The target was a thioesterase family protein from Pseudomonas.

Target sequence: MSNDPALHDFAVRSSDKIRYADTDRQGHVNNAVFATFLETGRVEIIYDPHAPLAEPGSEFVIARLELDLRAELRWPGTVQIGTRVATLGKSSMTLEQALFQDGRCAALATTVIVQIDAQSRRSKPFGEEARRRLGALTTAADSFAVK

Starting minibinder sequence: GLRVRLDLEAIIELPDGTILYVYIVSFFDADGVDDNPYSEANLLARYRAEARVNARTGEILELIIVDSYLKPGVEHLEYEYEDMTRGIIRAVLN

Here is the predicted structure of the unmutated complex.
Amino acid sequence: MSNDPALHDFAVRSSDKIRYADTDRQGHVNNAVFATFLETGRVEIIYDPHAPLAEPGSEFVIARLELDLRAELRWPGTVQIGTRVATLGKSSMTLEQALFQDGRCAALATTVIVQIDAQSRRSKPFGEEARRRLGALTTAADSFAVK
Amino acid sequence: GLRVRLDLEAIIELPDGTILYVYIVSFFDADGVDDNPYSEANLLARYRAEARVNARTGEILELIIVDSYLKPGVEHLEYEYEDMTRGIIRAVLN
Repeated sequence: MSNDPALHDFAVRSSDKIRYADTDRQGHVNNAVFATFLETGRVEIIYDPHAPLAEPGSEFVIARLELDLRAELRWPGTVQIGTRVATLGKSSMTLEQALFQDGRCAALATTVIVQIDAQSRRSKPFGEEARRRLGALTTAADSFAVK
Repeated sequence: GLRVRLDLEAIIELPDGTILYVYIVSFFDADGVDDNPYSEANLLARYRAEARVNARTGEILELIIVDSYLKPGVEHLEYEYEDMTRGIIRAVLN
């Protein structure tokens, strides 16, 4: 029995189509592409054009990414992407993400994101609405660790 | 399995006073000596490669492959680490 999470353990669930161009001759997705799938899940939280998360004049930078490649992704098919907020700081958040294909966990990741002022490049606290939205996506304790 | 860690660090003050910011991308084997795969002990014991990347431009400044896992086909392994670094950086900087 794996202690891997399941897709339903994630508040935000996304999907992406696996492209043949991103595979090797055996139909296995190039490991470099896994980060692209993780990005797909992140942008649905932080770059929704109808409900922007960043404060005016701000942007997000990634300060840390930890990625555990656990299994191959294969063409043809889709990848399911789980994303949740593990912790929320004053100007930063930690996201936990996982990639799945056909119920199998292919990757686990954690990402530390910092909001910064776009011009000064200094950290900038989240506004109250952003904190409320991120708080609603925050998981309970005992979240998975990237192994 | 392969595990990867990316960290944003400031490295040097250039002669004009500008601080160069760098992503450090570290690669290590999933099997380790500590329950935390990202502990200092595991990183030191399982460390396979490291890339230093200009955090503003995405340019790889240095790629180092470390230790006895190098064997026939070493250029293939370097290509794989470089390719992963570029993919991760593109997803991080975009």

All structures and effects on binding described here were computed, not measured.

The first step put threonine in place of Val4 and methionine in place of Tyr38 in the binder, and was expected to reduce affinity. Thr4, on the first strand, kept the backbone hydrogen bond to target Leu67, but loop residue Met38 lost the tyrosine's packing against target Glu66. Either that loss or the more polar strand residue may have been responsible. The starting design remained the parent.

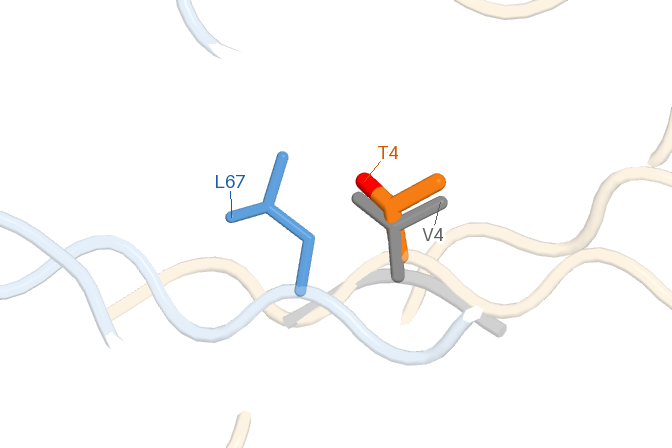
Threonine (orange) in place of binder Val4 (gray), with target Leu67 (blue). Each close-up shows one of several predicted models, with close polar atoms joined by dashes; the description keeps to bonds found in a majority of the models.

Phenylalanine in place of Tyr81 and isoleucine in place of Val92, both in the binder's helix, left expected affinity about the same. Position 81 made no lasting target contact with either ring. Ile92 rested against target Ile62 as valine had, suggesting that this hydrophobic contact accommodated either branched side chain.

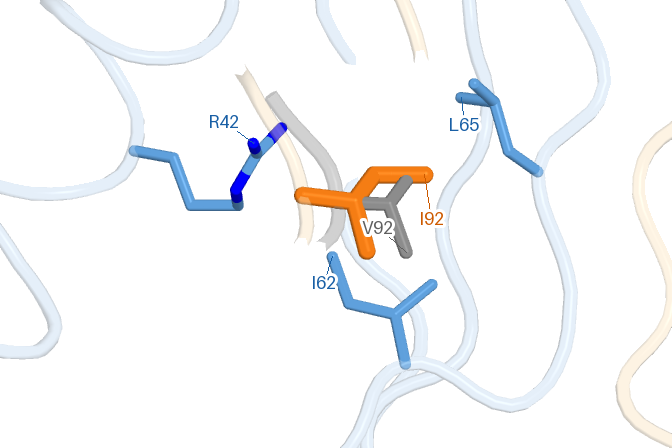
Isoleucine in place of binder Val92, with target Arg42, Ile62 and Leu65.

With isoleucine in place of Arg3 and valine in place of Ile88, little change in affinity was expected. The binder's first strand gave up a salt bridge to target Asp68, but Ile3 packed against target Glu66 and Asp68, perhaps compensating. In the helix, the shorter Val88 only grazed target Ala32 and Ala35, whereas isoleucine had packed against Ala35.

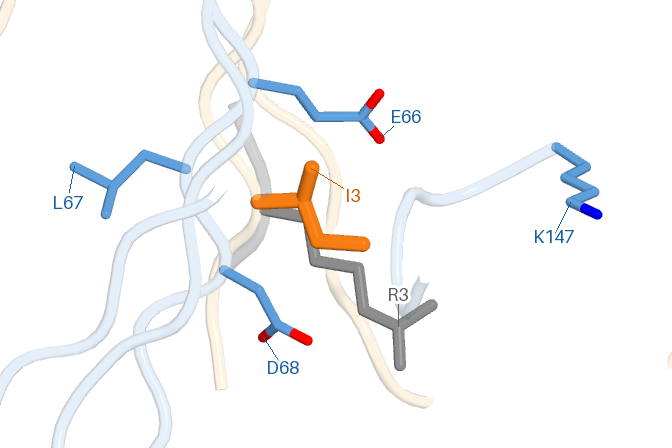
Isoleucine in place of binder Arg3, with target Glu66, Leu67, Asp68 and Lys147.

Asparagine in place of Asp29 and valine in place of Ala49 were together expected to enhance affinity, and this design became the parent. Neither position, on the binder's second and third strands respectively, held a steady target contact before or after. Elsewhere, binder Arg5, Ile19 and Tyr21 gained packing against target Arg64, Arg121 and Val61, respectively, while Leu6, Tyr23 and Tyr38 lost contacts. The benefit was presumably indirect, perhaps because valine suits a β-strand better than alanine does.

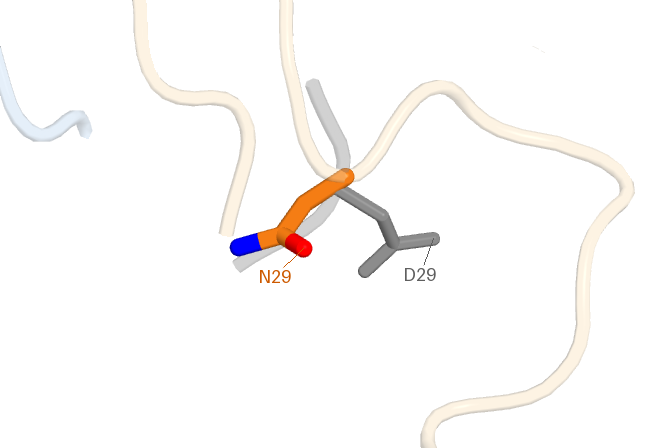
Asparagine in place of binder Asp29, with no target residue close enough to be drawn.

The next step, isoleucine in place of Val22 and aspartate in place of Val33, was expected to enhance affinity, and the result was carried forward as the parent. Neither the second-strand position 22 nor the loop position 33 engaged the target, with old or new side chain. The binder's terminal Asn94 gained packing and a hydrogen bond with target Glu39, although the contacts did not reveal how the edits brought this about.

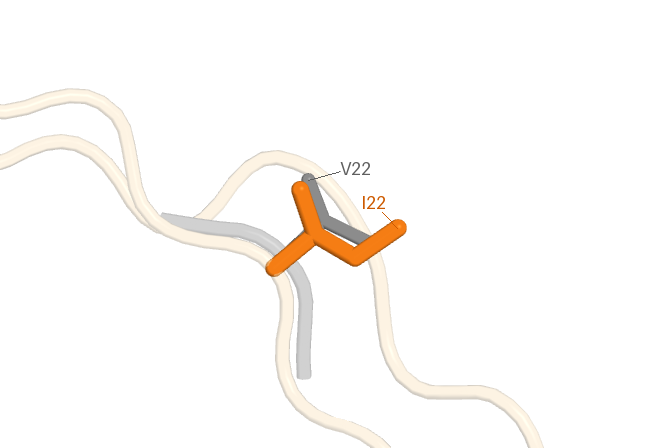
Isoleucine in place of binder Val22, with no target residue near enough to show.

No appreciable change in affinity was expected from phenylalanine in place of Leu6 and isoleucine in place of Tyr23. Phe6 preserved the first strand's backbone hydrogen bond to target Leu65 and added packing against target Ile62, Arg64 and Leu65. On the second strand, Ile23 lost the tyrosine's marginal contact with target Ile62. There appeared to be room for an aromatic ring at position 6, though the pair brought no net benefit.

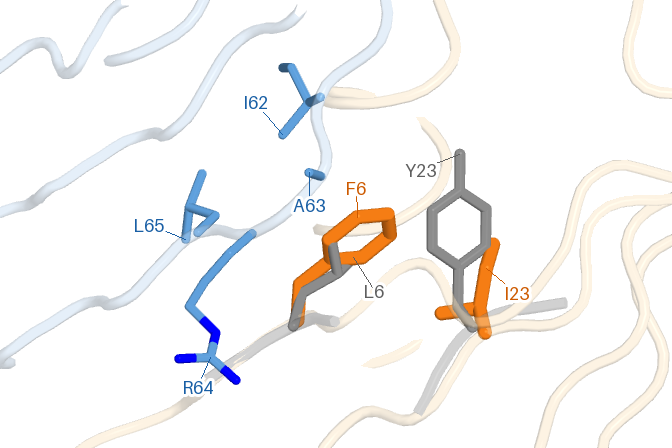
Phenylalanine and isoleucine in place of binder Leu6 and Tyr23, with target Ile62, Ala63, Arg64 and Leu65.

Phenylalanine in place of Leu2, combined with lysine in place of Arg3, was expected to reduce affinity. Both first-strand residues kept their partners: Phe2 still packed and hydrogen-bonded with target Leu69, and Lys3 retained the salt bridge to target Asp68. However, Phe2 also reached target Asn31, while binder Glu80 lost a hydrogen bond to that residue and Ile88 lost contact with target Ala35. The larger ring may have crowded the neighboring binder helix.

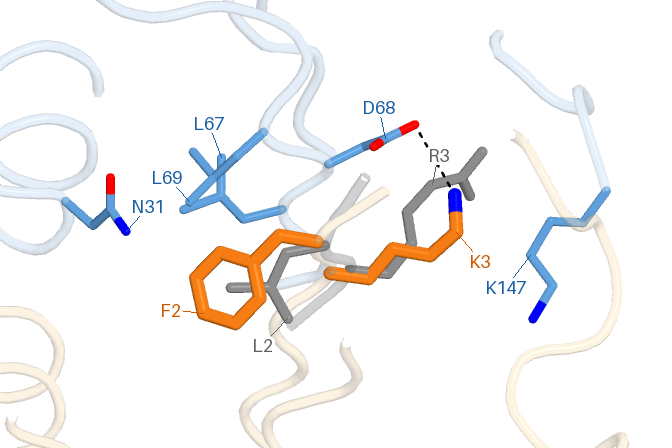
Phenylalanine and lysine in place of binder Leu2 and Arg3, with target Asn31, Leu67, Asp68 and Leu69.

A large reduction in affinity was expected with phenylalanine in place of Glu13 and leucine in place of Ala91. The variant could not be placed reliably on the target. In the parent, first-strand Glu13 had only brushed target Gln119 and Arg121, whereas helical Ala91 had packed against target Ala35 and hydrogen-bonded through its backbone to target Arg42. Leucine was plausibly too large for so close an approach.

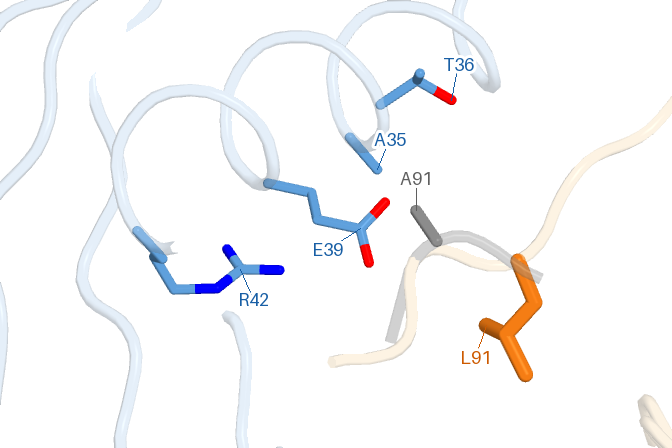
Leucine in place of binder Ala91, with target Ala35, Thr36, Glu39 and Arg42.

Glycine in place of Leu6 and tryptophan in place of Ala91 were expected to reduce affinity sharply. Both backbone hydrogen bonds survived, to target Leu65 and Arg42 respectively. Trp91 reached beyond target Ala35 to Leu38, Glu39, Leu65 and Thr111, but binder Ile88 lost its contact with Ala35. The ring may have displaced the helix despite its extra contacts, and flexible glycine may have destabilized the strand.

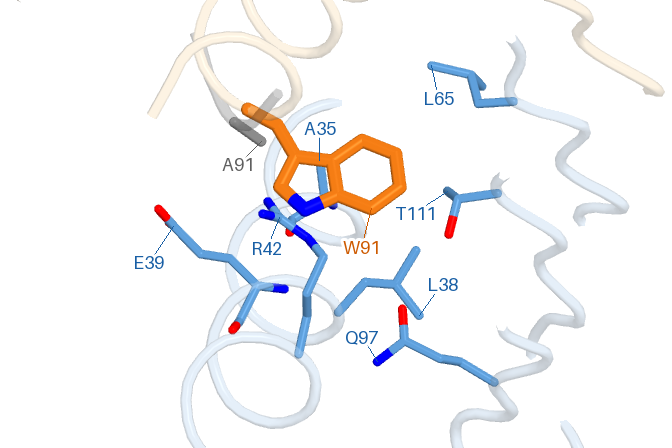
Tryptophan in place of binder Ala91, with target Ala35, Leu38, Glu39, Arg42, Leu65 and Thr111.

With alanine in place of Val4 and serine in place of Val92, expected affinity fell steeply. No dependable binding arrangement emerged. Val4 had paired with target Leu67 through its backbone, and Val92 had packed against target Ile62. Shrinking both probably removed hydrophobic support from the binder's strand and helix at once.

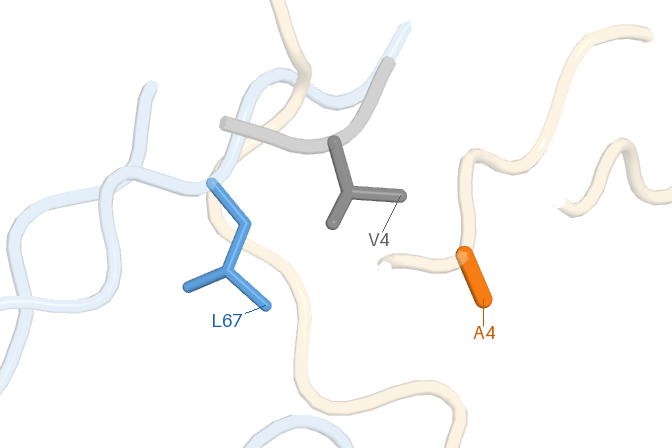
Alanine in place of binder Val4, overlaid on the parent's pose, with target Leu67.

Aspartate in place of Arg5, together with valine in place of Gly87, was expected to reduce affinity. On the first strand, Arg5 had packed against target Arg64 and Glu66, forming a salt bridge with Glu66 despite the like charge of Arg64. Asp5 bridged to Arg64 instead, but faced the negative Glu66 and lost the packing, possibly a poor exchange. Helical Val87 packed against target Ala32, which glycine had scarcely reached.

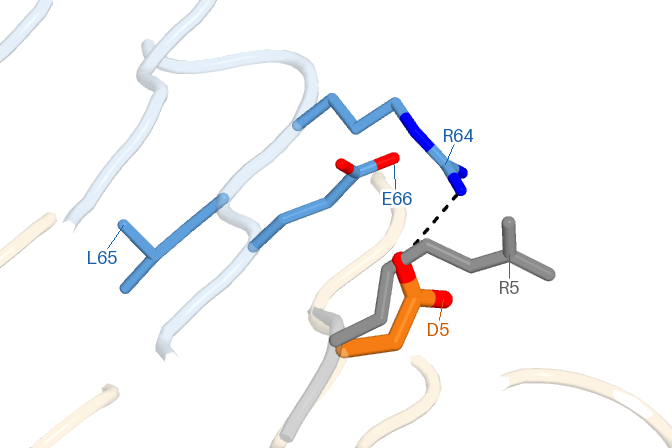
Aspartate in place of binder Arg5, with target Arg64, Leu65 and Glu66.

Expected affinity was essentially unchanged by isoleucine in place of Val4 and glutamine in place of Asn94. Ile4 kept the backbone hydrogen bond to target Leu67 and added packing against it. At the binder's terminus, Gln94 lost the hydrogen bond to target Glu39 and made only glancing contact. The gain and loss may have cancelled, or both may have been minor.

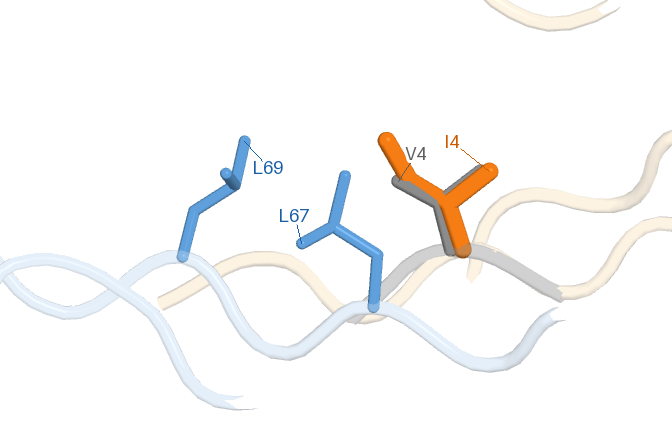
Isoleucine in place of binder Val4, with target Leu67 and Leu69.

Arginine in place of Gly1 and asparagine in place of Gly87 were expected to leave affinity about level. The previously unengaged binder terminus formed a salt bridge with target Asp68 but approached the like charge of target Arg70, which may have offset it. Helical Asn87 packed against target Ala32 and hydrogen-bonded to its backbone, so a side chain could evidently fit there.

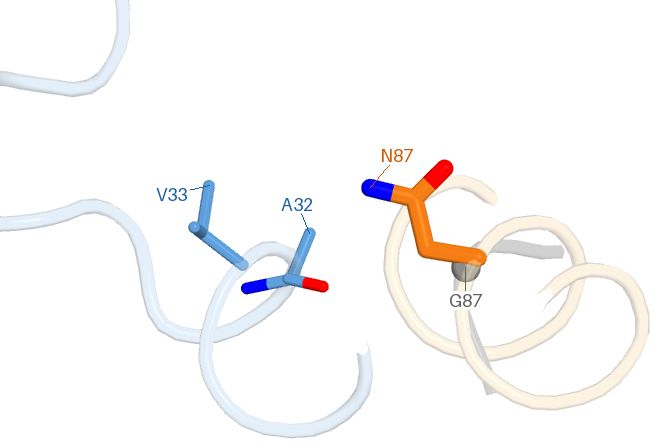
Asparagine in place of binder Gly87, with target Ala32 and Val33.

A step with histidine in place of Asp7 and phenylalanine in place of Leu8 was expected to reduce affinity. His7, on the first strand, lost the salt bridge to target Arg64 and lay only loosely against it and Ala63. Phe8 retained packing and backbone pairing with target Ala63 but lost the leucine's contact with target Val61. Either loss could have contributed.

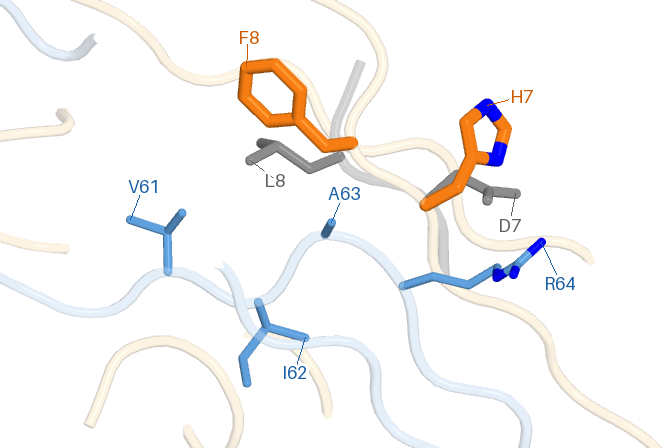
Histidine and phenylalanine in place of binder Asp7 and Leu8, with target Val61, Ile62, Ala63 and Arg64.

Tyrosine in place of Asp7 and asparagine in place of Tyr38 lowered expected affinity. The uncharged Tyr7 could not sustain the salt bridge to target Arg64, Asn38 no longer reached target Glu66, and binder Asn94 lost its contacts with target Glu39. The charge pair was the likelier cause, since Tyr38 had lost its contact in earlier steps without evident harm.

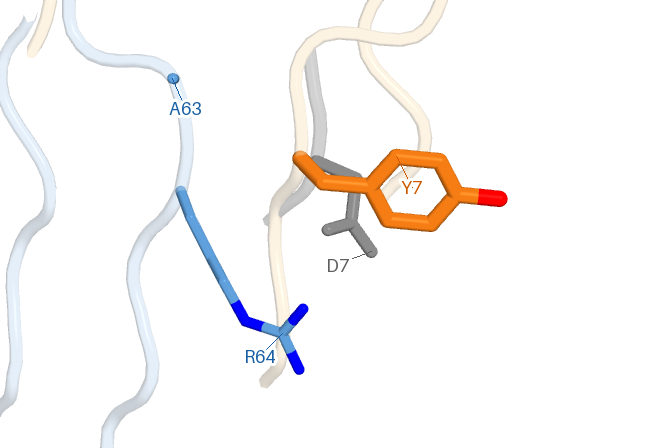
Tyrosine in place of binder Asp7, with target Ala63 and Arg64.

Lysine in place of both Arg3 and Asp7 was expected to reduce affinity greatly. Lys3 preserved the packing and salt bridge with target Asp68, whereas Lys7 set a positive charge beside target Arg64. Turning attraction into repulsion would explain a larger loss than with histidine or tyrosine at position 7, although a cost from Lys3 could not be excluded.

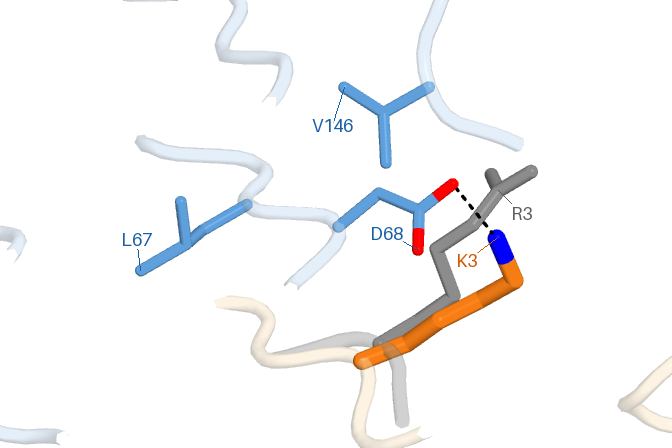
Lysine in place of binder Arg3, with target Leu67, Asp68 and Val146.

Valine in place of Ile11 and alanine in place of Glu80 had little expected effect on affinity. First-strand Ile11 had only skimmed target Val61 and Arg121, and Val11 skimmed Arg121 alone. Helical Ala80 lost the hydrogen bond to target Asn31, suggesting that this bond contributed little.

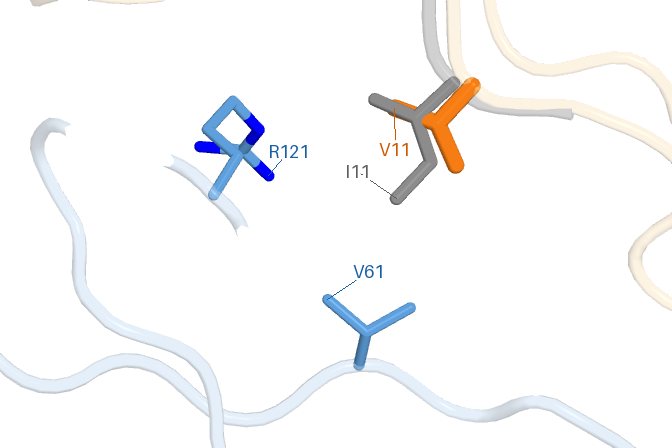
Valine in place of binder Ile11, with target Val61 and Arg121.

Glutamate in place of Leu6 and isoleucine in place of Ala91 were expected to reduce affinity severely. The complex had no well-defined pose. Glutamate introduced a charge where the binder's strand had paired with hydrophobic target Leu65, and isoleucine added bulk where the helix had met target Ala35 and Arg42. Either could have been disruptive.

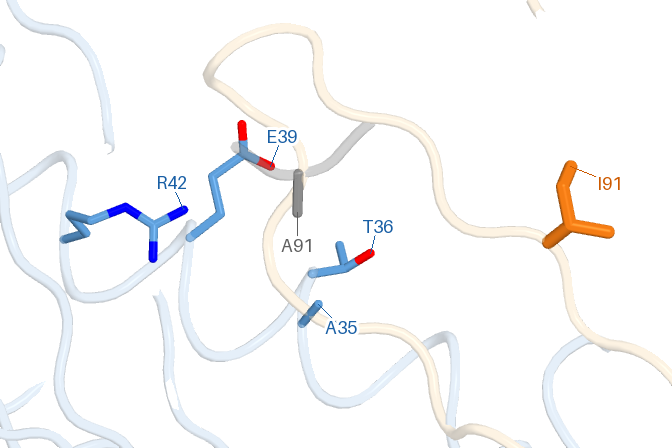
Isoleucine in place of binder Ala91, overlaid on the parent's pose, with target Ala35, Thr36, Glu39 and Arg42.

The best design was the parent established in the fifth step, carrying isoleucine in place of Val22, asparagine in place of Asp29, aspartate in place of Val33 and valine in place of Ala49. Its interface was modelled with confidence, and its expected affinity was far above that of the starting design.

Final minibinder sequence: GLRVRLDLEAIIELPDGTILYIYIVSFFNADGDDDNPYSEANLLARYRVEARVNARTGEILELIIVDSYLKPGVEHLEYEYEDMTRGIIRAVLN

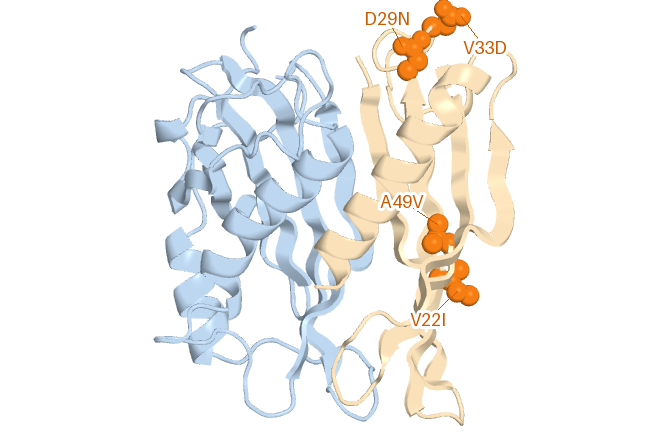
The final complex, with the target pale blue, the binder pale orange and the side chains that differ from the start as orange spheres.

Overall, the predictions favored a binder strand whose residues 2, 4, 6 and 8 paired through the backbone with target Leu69, Leu67, Leu65 and Ala63. These positions suited hydrophobic side chains: leucine at 2 and 8, valine or isoleucine at 4, and leucine or phenylalanine at 6. Between them, aspartate at 7 complemented target Arg64 and arginine at 5 complemented target Glu66, while the salt bridge from position 3 appeared replaceable. On the binder's helix, the predictions favored a small alanine at 91 against target Ala35, and valine or isoleucine at 92 against target Ile62.

Because edits came in pairs, individual effects remained inferences. The features to avoid appeared to be bulk at 91, loss or reversal of charge at 5 and 7, and small or polar residues at 4, 6 and 92. Added contacts alone did not ensure better predicted affinity, and both gains came from edits outside the direct interface.